Side-chain replacements in a minibinder against an N-acetylmuramoyl-L-alanine amidase

The starting design was an 80-residue minibinder directed at an N-acetylmuramoyl-L-alanine amidase sequence from Hyphomicrobiaceae, possibly one domain of the enzyme. Every structure and reported effect comes from computational prediction, not from measurement.

Target: MKLRERVRQAAEQNADLFVSIHHDSVNDRYVTWPKKDGPLKGPVSYAFCGFSMFVSRDNPQFDASVRFAEAVATRFKKAGFTQTLHHGEPIKGENREILRWDLGLYNAPFAVVKAATMPSVLLELGVLVHPDEEKMLDDPDVRKRKAEAILAAMVAWCGAG

Starting binder: MRRRPIGVFDLDDDEEDEDDPFSEKRRRRRRELLESLDKILRRFKRGGEDVPDYVEDGDQIKVKPRGPPGKDIIVFIVVH

Here is the predicted structure of the unmutated complex.
Amino acid sequence: MKLRERVRQAAEQNADLFVSIHHDSVNDRYVTWPKKDGPLKGPVSYAFCGFSMFVSRDNPQFDASVRFAEAVATRFKKAGFTQTLHHGEPIKGENREILRWDLGLYNAPFAVVKAATMPSVLLELGVLVHPDEEKMLDDPDVRKRKAEAILAAMVAWCGAG
Amino acid sequence: MRRRPIGVFDLDDDEEDEDDPFSEKRRRRRRELLESLDKILRRFKRGGEDVPDYVEDGDQIKVKPRGPPGKDIIVFIVVH
């Protein structure tokens, strides 16, 4: 199912907030590709690691989207996770405006954050192609801590209403 | 190997890429994150109320946590 269709489903169900959770990558220029008989099992990059948050200025509820993204990012940092700023690099088609340098928060025209009629945030939990990040993302304790941060952010966001 | 890099352009297609070397690990991480969210949501009951609206629909969770003063908040979550 396409992401635009998921946004439509959320609107049909009267969702007050849309959250899309993903795993990140980097531009091909930073990737080492596996060779036949080489030690790598998949593409690898050590160039960047960390979480990212995306909202869209074109979303009719941009300020509410930012408020939720900030609530998540601050809790991620308190839990010991660090943001990445690589989405701000001047790479054609991939350069995103940084809204909060300290929180890894960006403005980007991604379909789910732009086309949604309710507040909408896209969360990148970590850079999957980074081997240390891959291990972190596989750690059940890390997943629990990130899930706790996300849900605590939802409670705070609703309470500040 | 890289069919849908995050941080590029338009994420209109959320179908998994069969050539993605992380596809099985990504599915497992998705399931485990959804399970963690579900477990934690059950702990956010307020005033003795059950968490009434949790719906798992394939790759997404729909959540309805109780908001502040008497308002229900519906959060639509997609995990990719």

The binder's last strand paired with the target's strand at Leu17, Val19 and Ile21 through backbone hydrogen bonds. Its helix laid Leu33, Leu37, Ile40, Leu41 and Phe44 along a nonpolar surface formed by the target's Ile21, Ala147 and Leu151, with salt bridges alongside. Its long N-terminal loop made scattered contacts. Each mutant was compared with the reference, meaning the best design up to that point.

1. The R46M mutant, modelled with the target, was seemingly a weaker binder. Arg46, on the binder's helix, had made no steady target contact, and the mutant could not be placed with confidence. The contacts did not explain the loss.

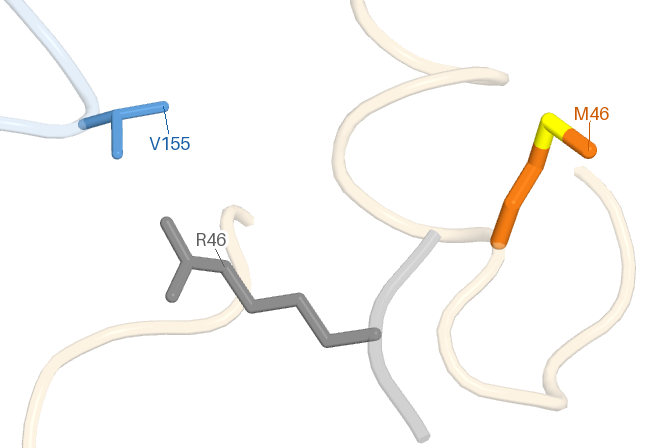
R46M laid onto the earlier design's pose near Val155, with the old side chain in gray, the new one in orange and target residues in blue. Each close-up shows one of several predicted models, with close polar atoms joined by dashes; only those that persist from model to model count as bonds in the text.

2. Carrying I6Y, the binder was about unchanged in predicted binding. Ile6, in the N-terminal loop, had only grazed the target's His23. In a shifted pose, the larger tyrosine lay against the target's Leu128, as did the binder's Arg29, but the added contact brought no clear advantage.

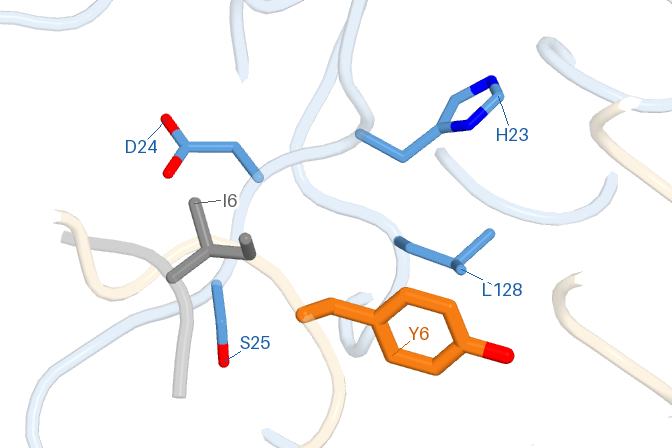
I6Y near the target's His23, Ser25 and Leu128, with the old binder laid onto the new pose.

3. F22Y with V78A was predicted to be unfavorable for binding. Phe22, in the loop, had rested on the target's Pro43, Leu128 and Val129, and Val78, in the pairing strand, on its Arg6 and Phe18. No reliable pose emerged. Alanine offers less nonpolar surface and favors strands less than valine does, but this pair could not separate the two replacements.

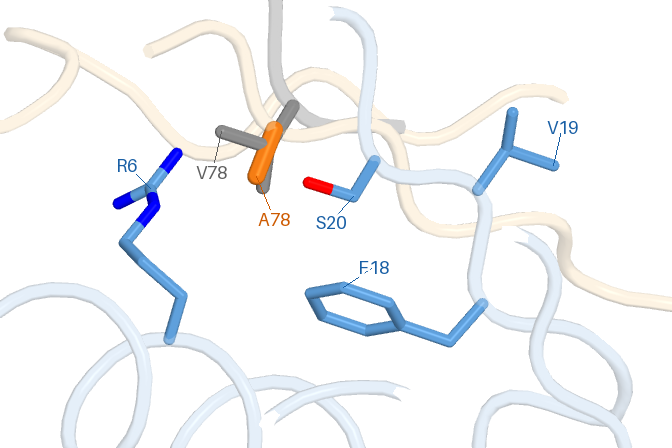
V78A with the target's Arg6, Phe18, Val19 and Ser20.

4. I40M was computed to be binding-neutral. In the helix, Ile40 had touched the target's Ala147, Glu148 and Leu151. Methionine kept the last two and reached Lys144 in place of Ala147, suggesting that either a branched or a flexible nonpolar chain could serve here.

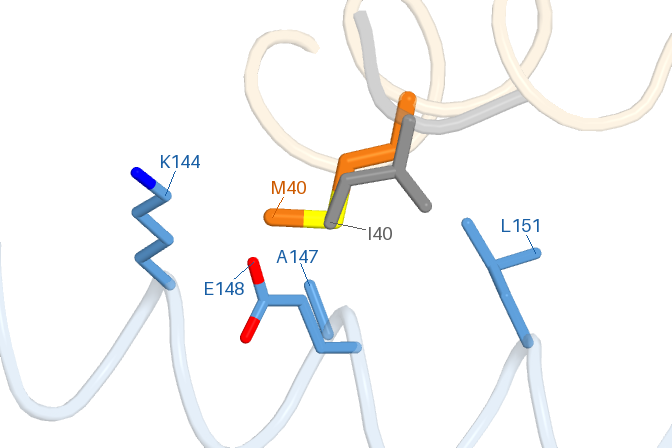
I40M with the target's Lys144, Ala147, Glu148 and Leu151.

5. The K25Y and R28K double mutant was modelled as much the same in binding strength. The pose shifted, and Tyr25 exchanged the lysine's salt bridge to the target's Glu134 for a hydrogen bond, while also contacting Leu128. Lys28 made no steady contact, giving up the arginine's bridge to the target's Asp138 but also its closeness to the like-charged Arg143. Gains and losses along the helix may have cancelled.

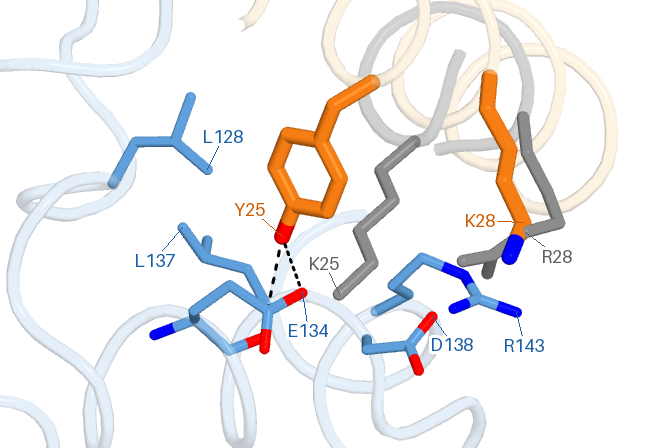
K25Y and R28K with the target's Leu128, Glu134, Asp138 and Arg143.

6. Carrying R29F, the binder was improved in predicted binding and became the reference. Arg29, in the helix, had lain against the target's His23 and Leu137 and formed a salt bridge with Glu134. Phenylalanine gave up the bridge, kept the other two contacts and added Leu128 and Asp138. The binder's Arg26 also gained a hydrogen bond to the backbone of the target's His23. Covering two leucines with an aromatic ring was probably worth more than the ion pair.

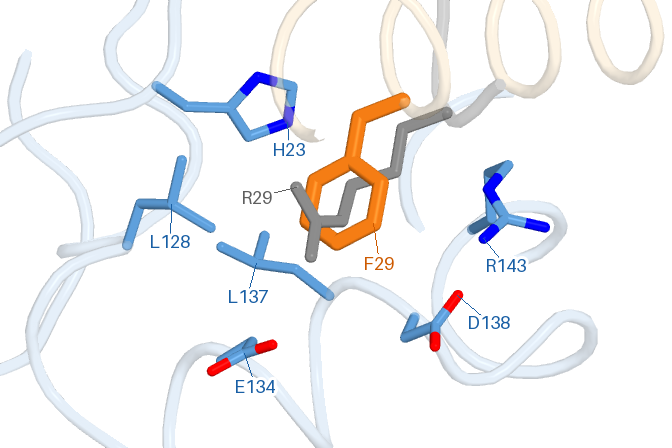
R29F with the target's His23, Leu128, Glu134, Leu137 and Asp138.

7. L33I was predicted to be neutral for binding. In the new reference, Leu33 of the helix had contacted the target's Ile21 and Arg143, whereas isoleucine met Leu125. The two isomers apparently found comparably useful packing.

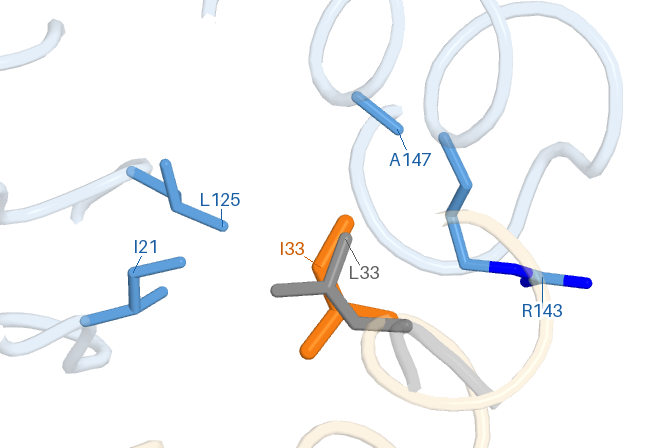
L33I with the target's Ile21, Leu125 and Arg143.

8. R26F was a computed loss for binding. Arg26, in the helix, had hydrogen-bonded to the target's His22 and the backbone of His23 while leaning on Leu128. Phenylalanine lay against His23 and Leu128 but could form neither bond, and several loop contacts also disappeared. Unlike nearby position 29, this site seemed to need a hydrogen-bond donor.

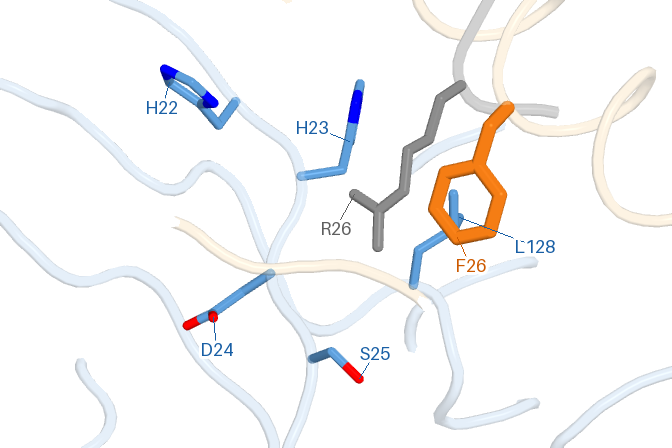
R26F with the target's His22, His23 and Leu128.

9. The P5L and Q60H double mutant bound more weakly in the model. Pro5, in the loop, had touched the target's Asp28, but in a shifted pose Leu5 lay on Met154. His60, in the second strand, only brushed the target's Gln13 and lacked the glutamine's hydrogen bond to Arg6. That arginine also lost its bridge to the binder's Asp59, though it gained bridges to Asp10 and Asp12. Either replacement could have been responsible.

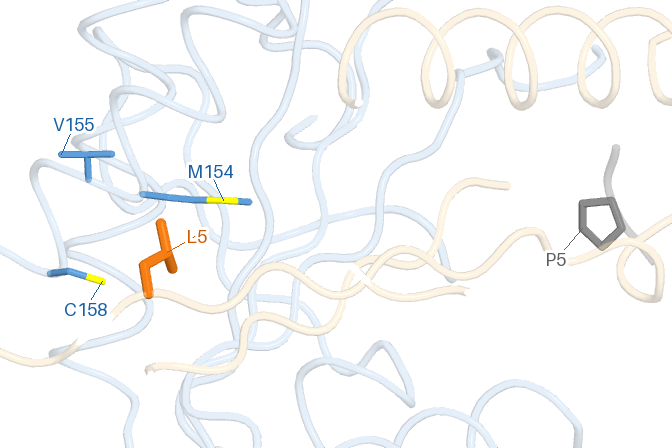
P5L near the target's Met154, Val155 and Cys158, with the old binder laid onto the new pose.

10. Carrying L11P, the binder was about unchanged in expected binding. Leu11 had made only glancing contact with the target's Leu3, and proline settled against Ala111. Tolerance of so rigid a residue suggested that this part of the loop was loosely constrained.

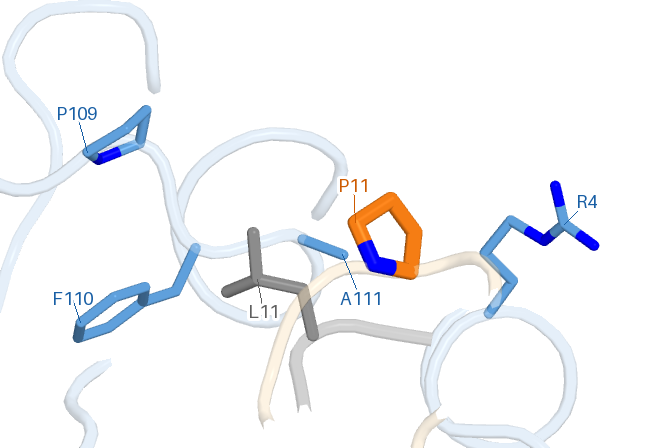
L11P with the target's Arg4, Phe110 and Ala111.

11. F22M was neutral for predicted binding. Methionine met the same target residues as phenylalanine: Pro43, Leu128 and Val129. This patch evidently accepted nonpolar bulk without requiring a ring.

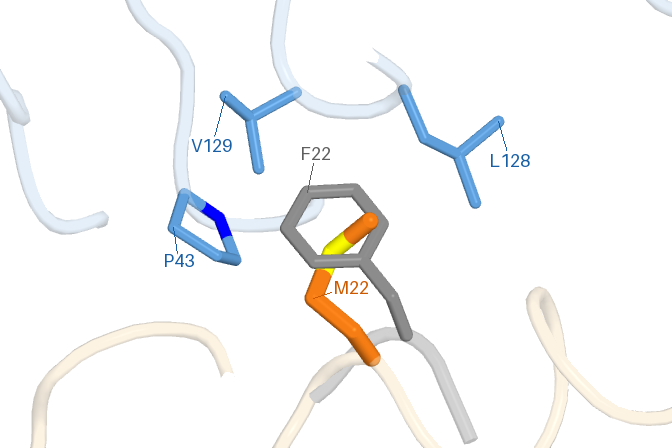
F22M with the target's Pro43, Leu128 and Val129.

12. I6F with F29K was a predicted loss for binding. Ile6 had made a backbone hydrogen bond to the target's Ser25, and Phe29 had covered its His23, Leu128, Leu137 and Asp138. The mutant had no dependable pose. Putting a charge back among the leucines was a plausible cause, given mutant 6, but a contribution from I6F could not be excluded.

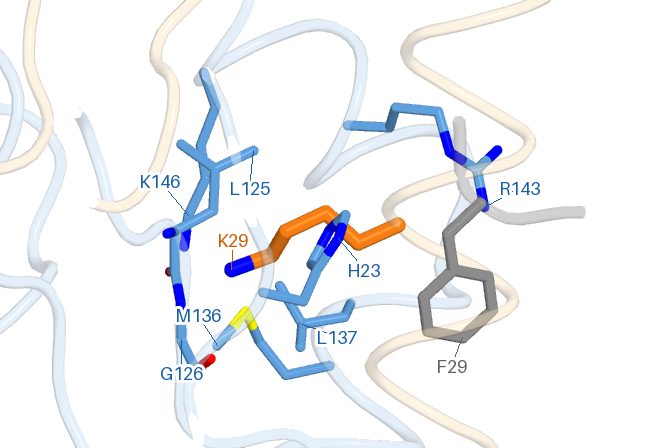
F29K laid onto the earlier design's pose, near the target's His23, Leu125, Leu137 and Arg143.

13. The D13G and G67A double mutant was seemingly a weaker binder in the model. Loop position 13 scarcely reached the target's Lys2 before or after. In the second strand, Ala67 made fuller contact with the target's Cys158 than glycine had. The contacts offered no explanation, although adding or removing glycine can alter backbone preferences.

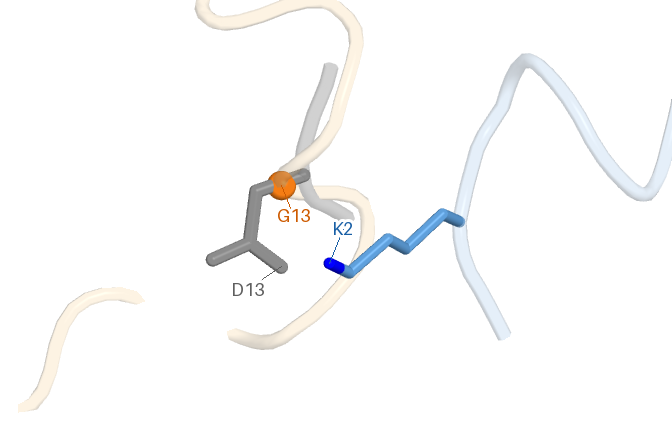
D13G with the target's Lys2.

14. Carrying F44W, the binder was improved in computed binding, and this mutant became the reference. Phe44, late in the helix, had touched the target's Leu151 in the starting design but had no steady contact in the outgoing reference. Tryptophan reached Leu151, probably because its larger ring system better spanned the gap to this nonpolar surface.

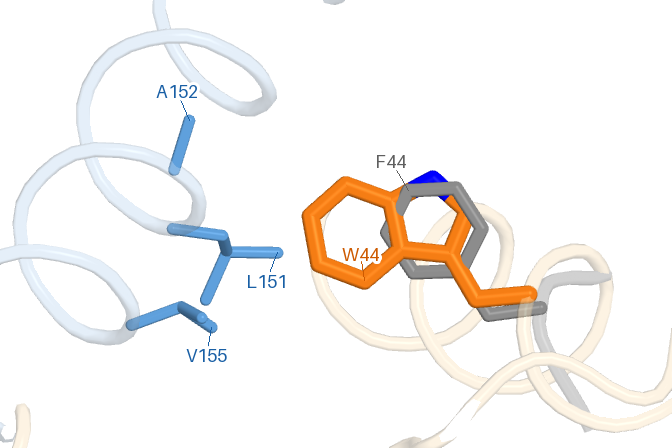
F44W with the target's Leu151, Ala152 and Val155.

15. V79A was predicted to be neutral for binding. Val79, near the end of the pairing strand, had rested on the target's Ile21, which alanine hardly reached. Either that contact mattered little, or new packing of the binder's Leu33 on the target's Leu125 compensated.

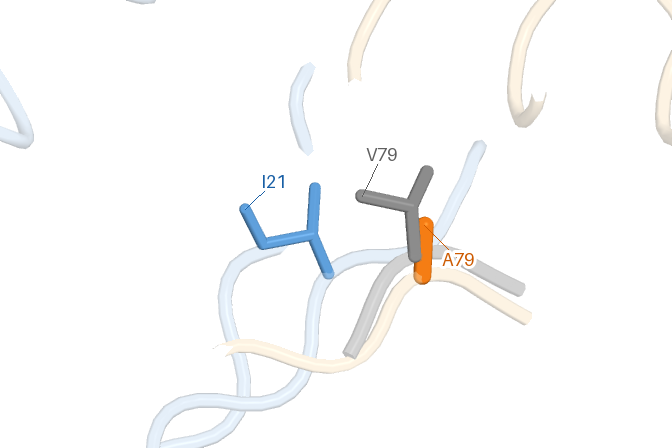
V79A with the target's Ile21.

16. I74V was binding-neutral in the model. Valine kept the isoleucine's contact with the target's Ala15 and its backbone hydrogen bonds with Asp16 and Leu17. Both residues are β-branched and suit strands, so the extra carbon appeared dispensable.

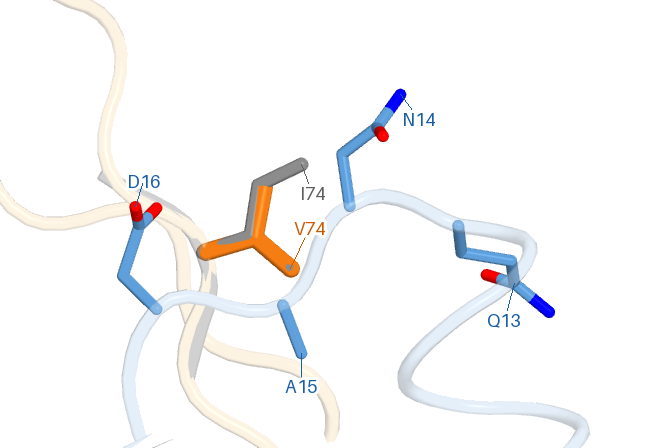
I74V with the target's Asn14, Ala15 and Asp16.

17. The P5M and P65L double mutant was predicted to be a far stronger binder and became the reference. Pro5 had lain on the target's Val31, Trp33 and Pro43, whereas Met5 only skimmed Ser25. In the second strand, Leu65 kept the proline's contacts with the target's Met154 and Cys158, and the binder's Ile77 regained contact with Met154. These changes hardly explained so large a gain. Leucine restores a backbone NH and may have steadied the strand, but neither replacement was tested alone.

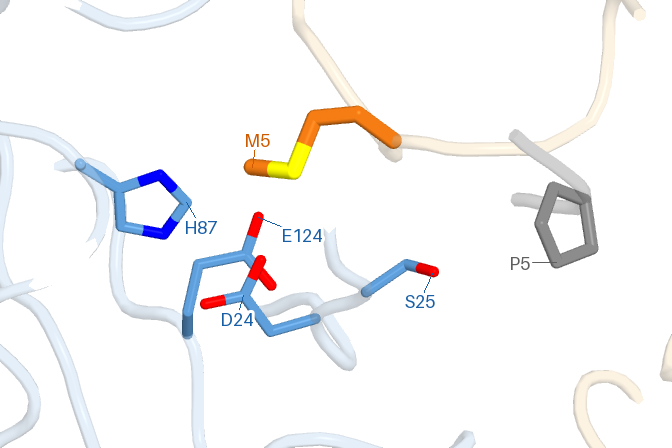
P5M near the target's Asp24, Ser25, His87 and Glu124, with the old binder laid onto the new pose.

18. Carrying F22Y and F76L, the binder was about unchanged in predicted binding. Tyr22 kept the phenylalanine's contacts and added a hydrogen bond to the backbone of the target's Pro43. Leu76 preserved the strand pairing and contact with the target's Ala10 and Phe18, but lost Gln13 and Ala15. Tyrosine's acceptance here cast suspicion on V78A in mutant 3, although the backgrounds differed.

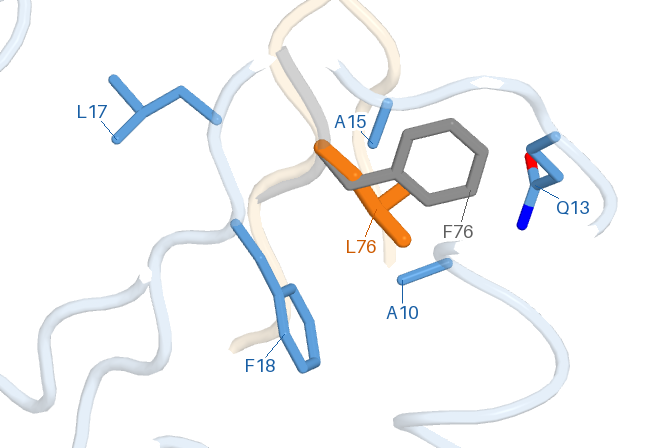
F76L with the target's Ala10, Gln13, Ala15 and Phe18.

The best design was mutant 17, which carried P5M, R29F, F44W and P65L. Its interface was modelled with confidence, and its predicted binding was far better than that of the starting design.

Final binder: MRRRMIGVFDLDDDEEDEDDPFSEKRRRFRRELLESLDKILRRWKRGGEDVPDYVEDGDQIKVKLRGPPGKDIIVFIVVH

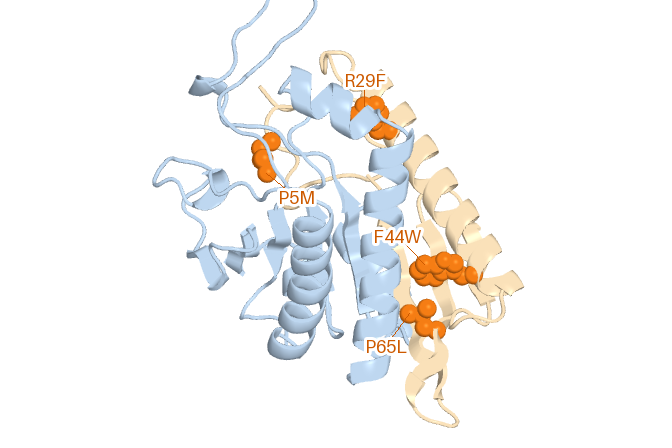
The final complex, with the target in pale blue, the binder in pale orange and side chains that differ from the start as orange spheres.

Overall, the predictions favored a binder that paired residues 74 to 80 with the target's edge strand and covered the neighboring nonpolar surfaces. Slightly smaller side chains were tolerated at binder positions 74 and 79, and at 76 alongside F22Y, whereas shrinking Val78 remained suspect. On the helix, the favored residues were phenylalanine at 29, over the target's Leu128 and Leu137, and tryptophan at 44, which finally lay on its Leu151, Ala152 and Val155. Nonpolar chains suited positions 33 and 40 between them, and phenylalanine or methionine suited loop position 22. Methionine at 5 and leucine at 65 were favored as a pair.

The predictions also favored keeping Arg26 as a hydrogen-bond donor to the backbone of the target's His23. They argued against phenylalanine at 26, probably against a positive charge at 29, and against assuming that a residue with no steady target contact, such as Arg46, could be replaced freely.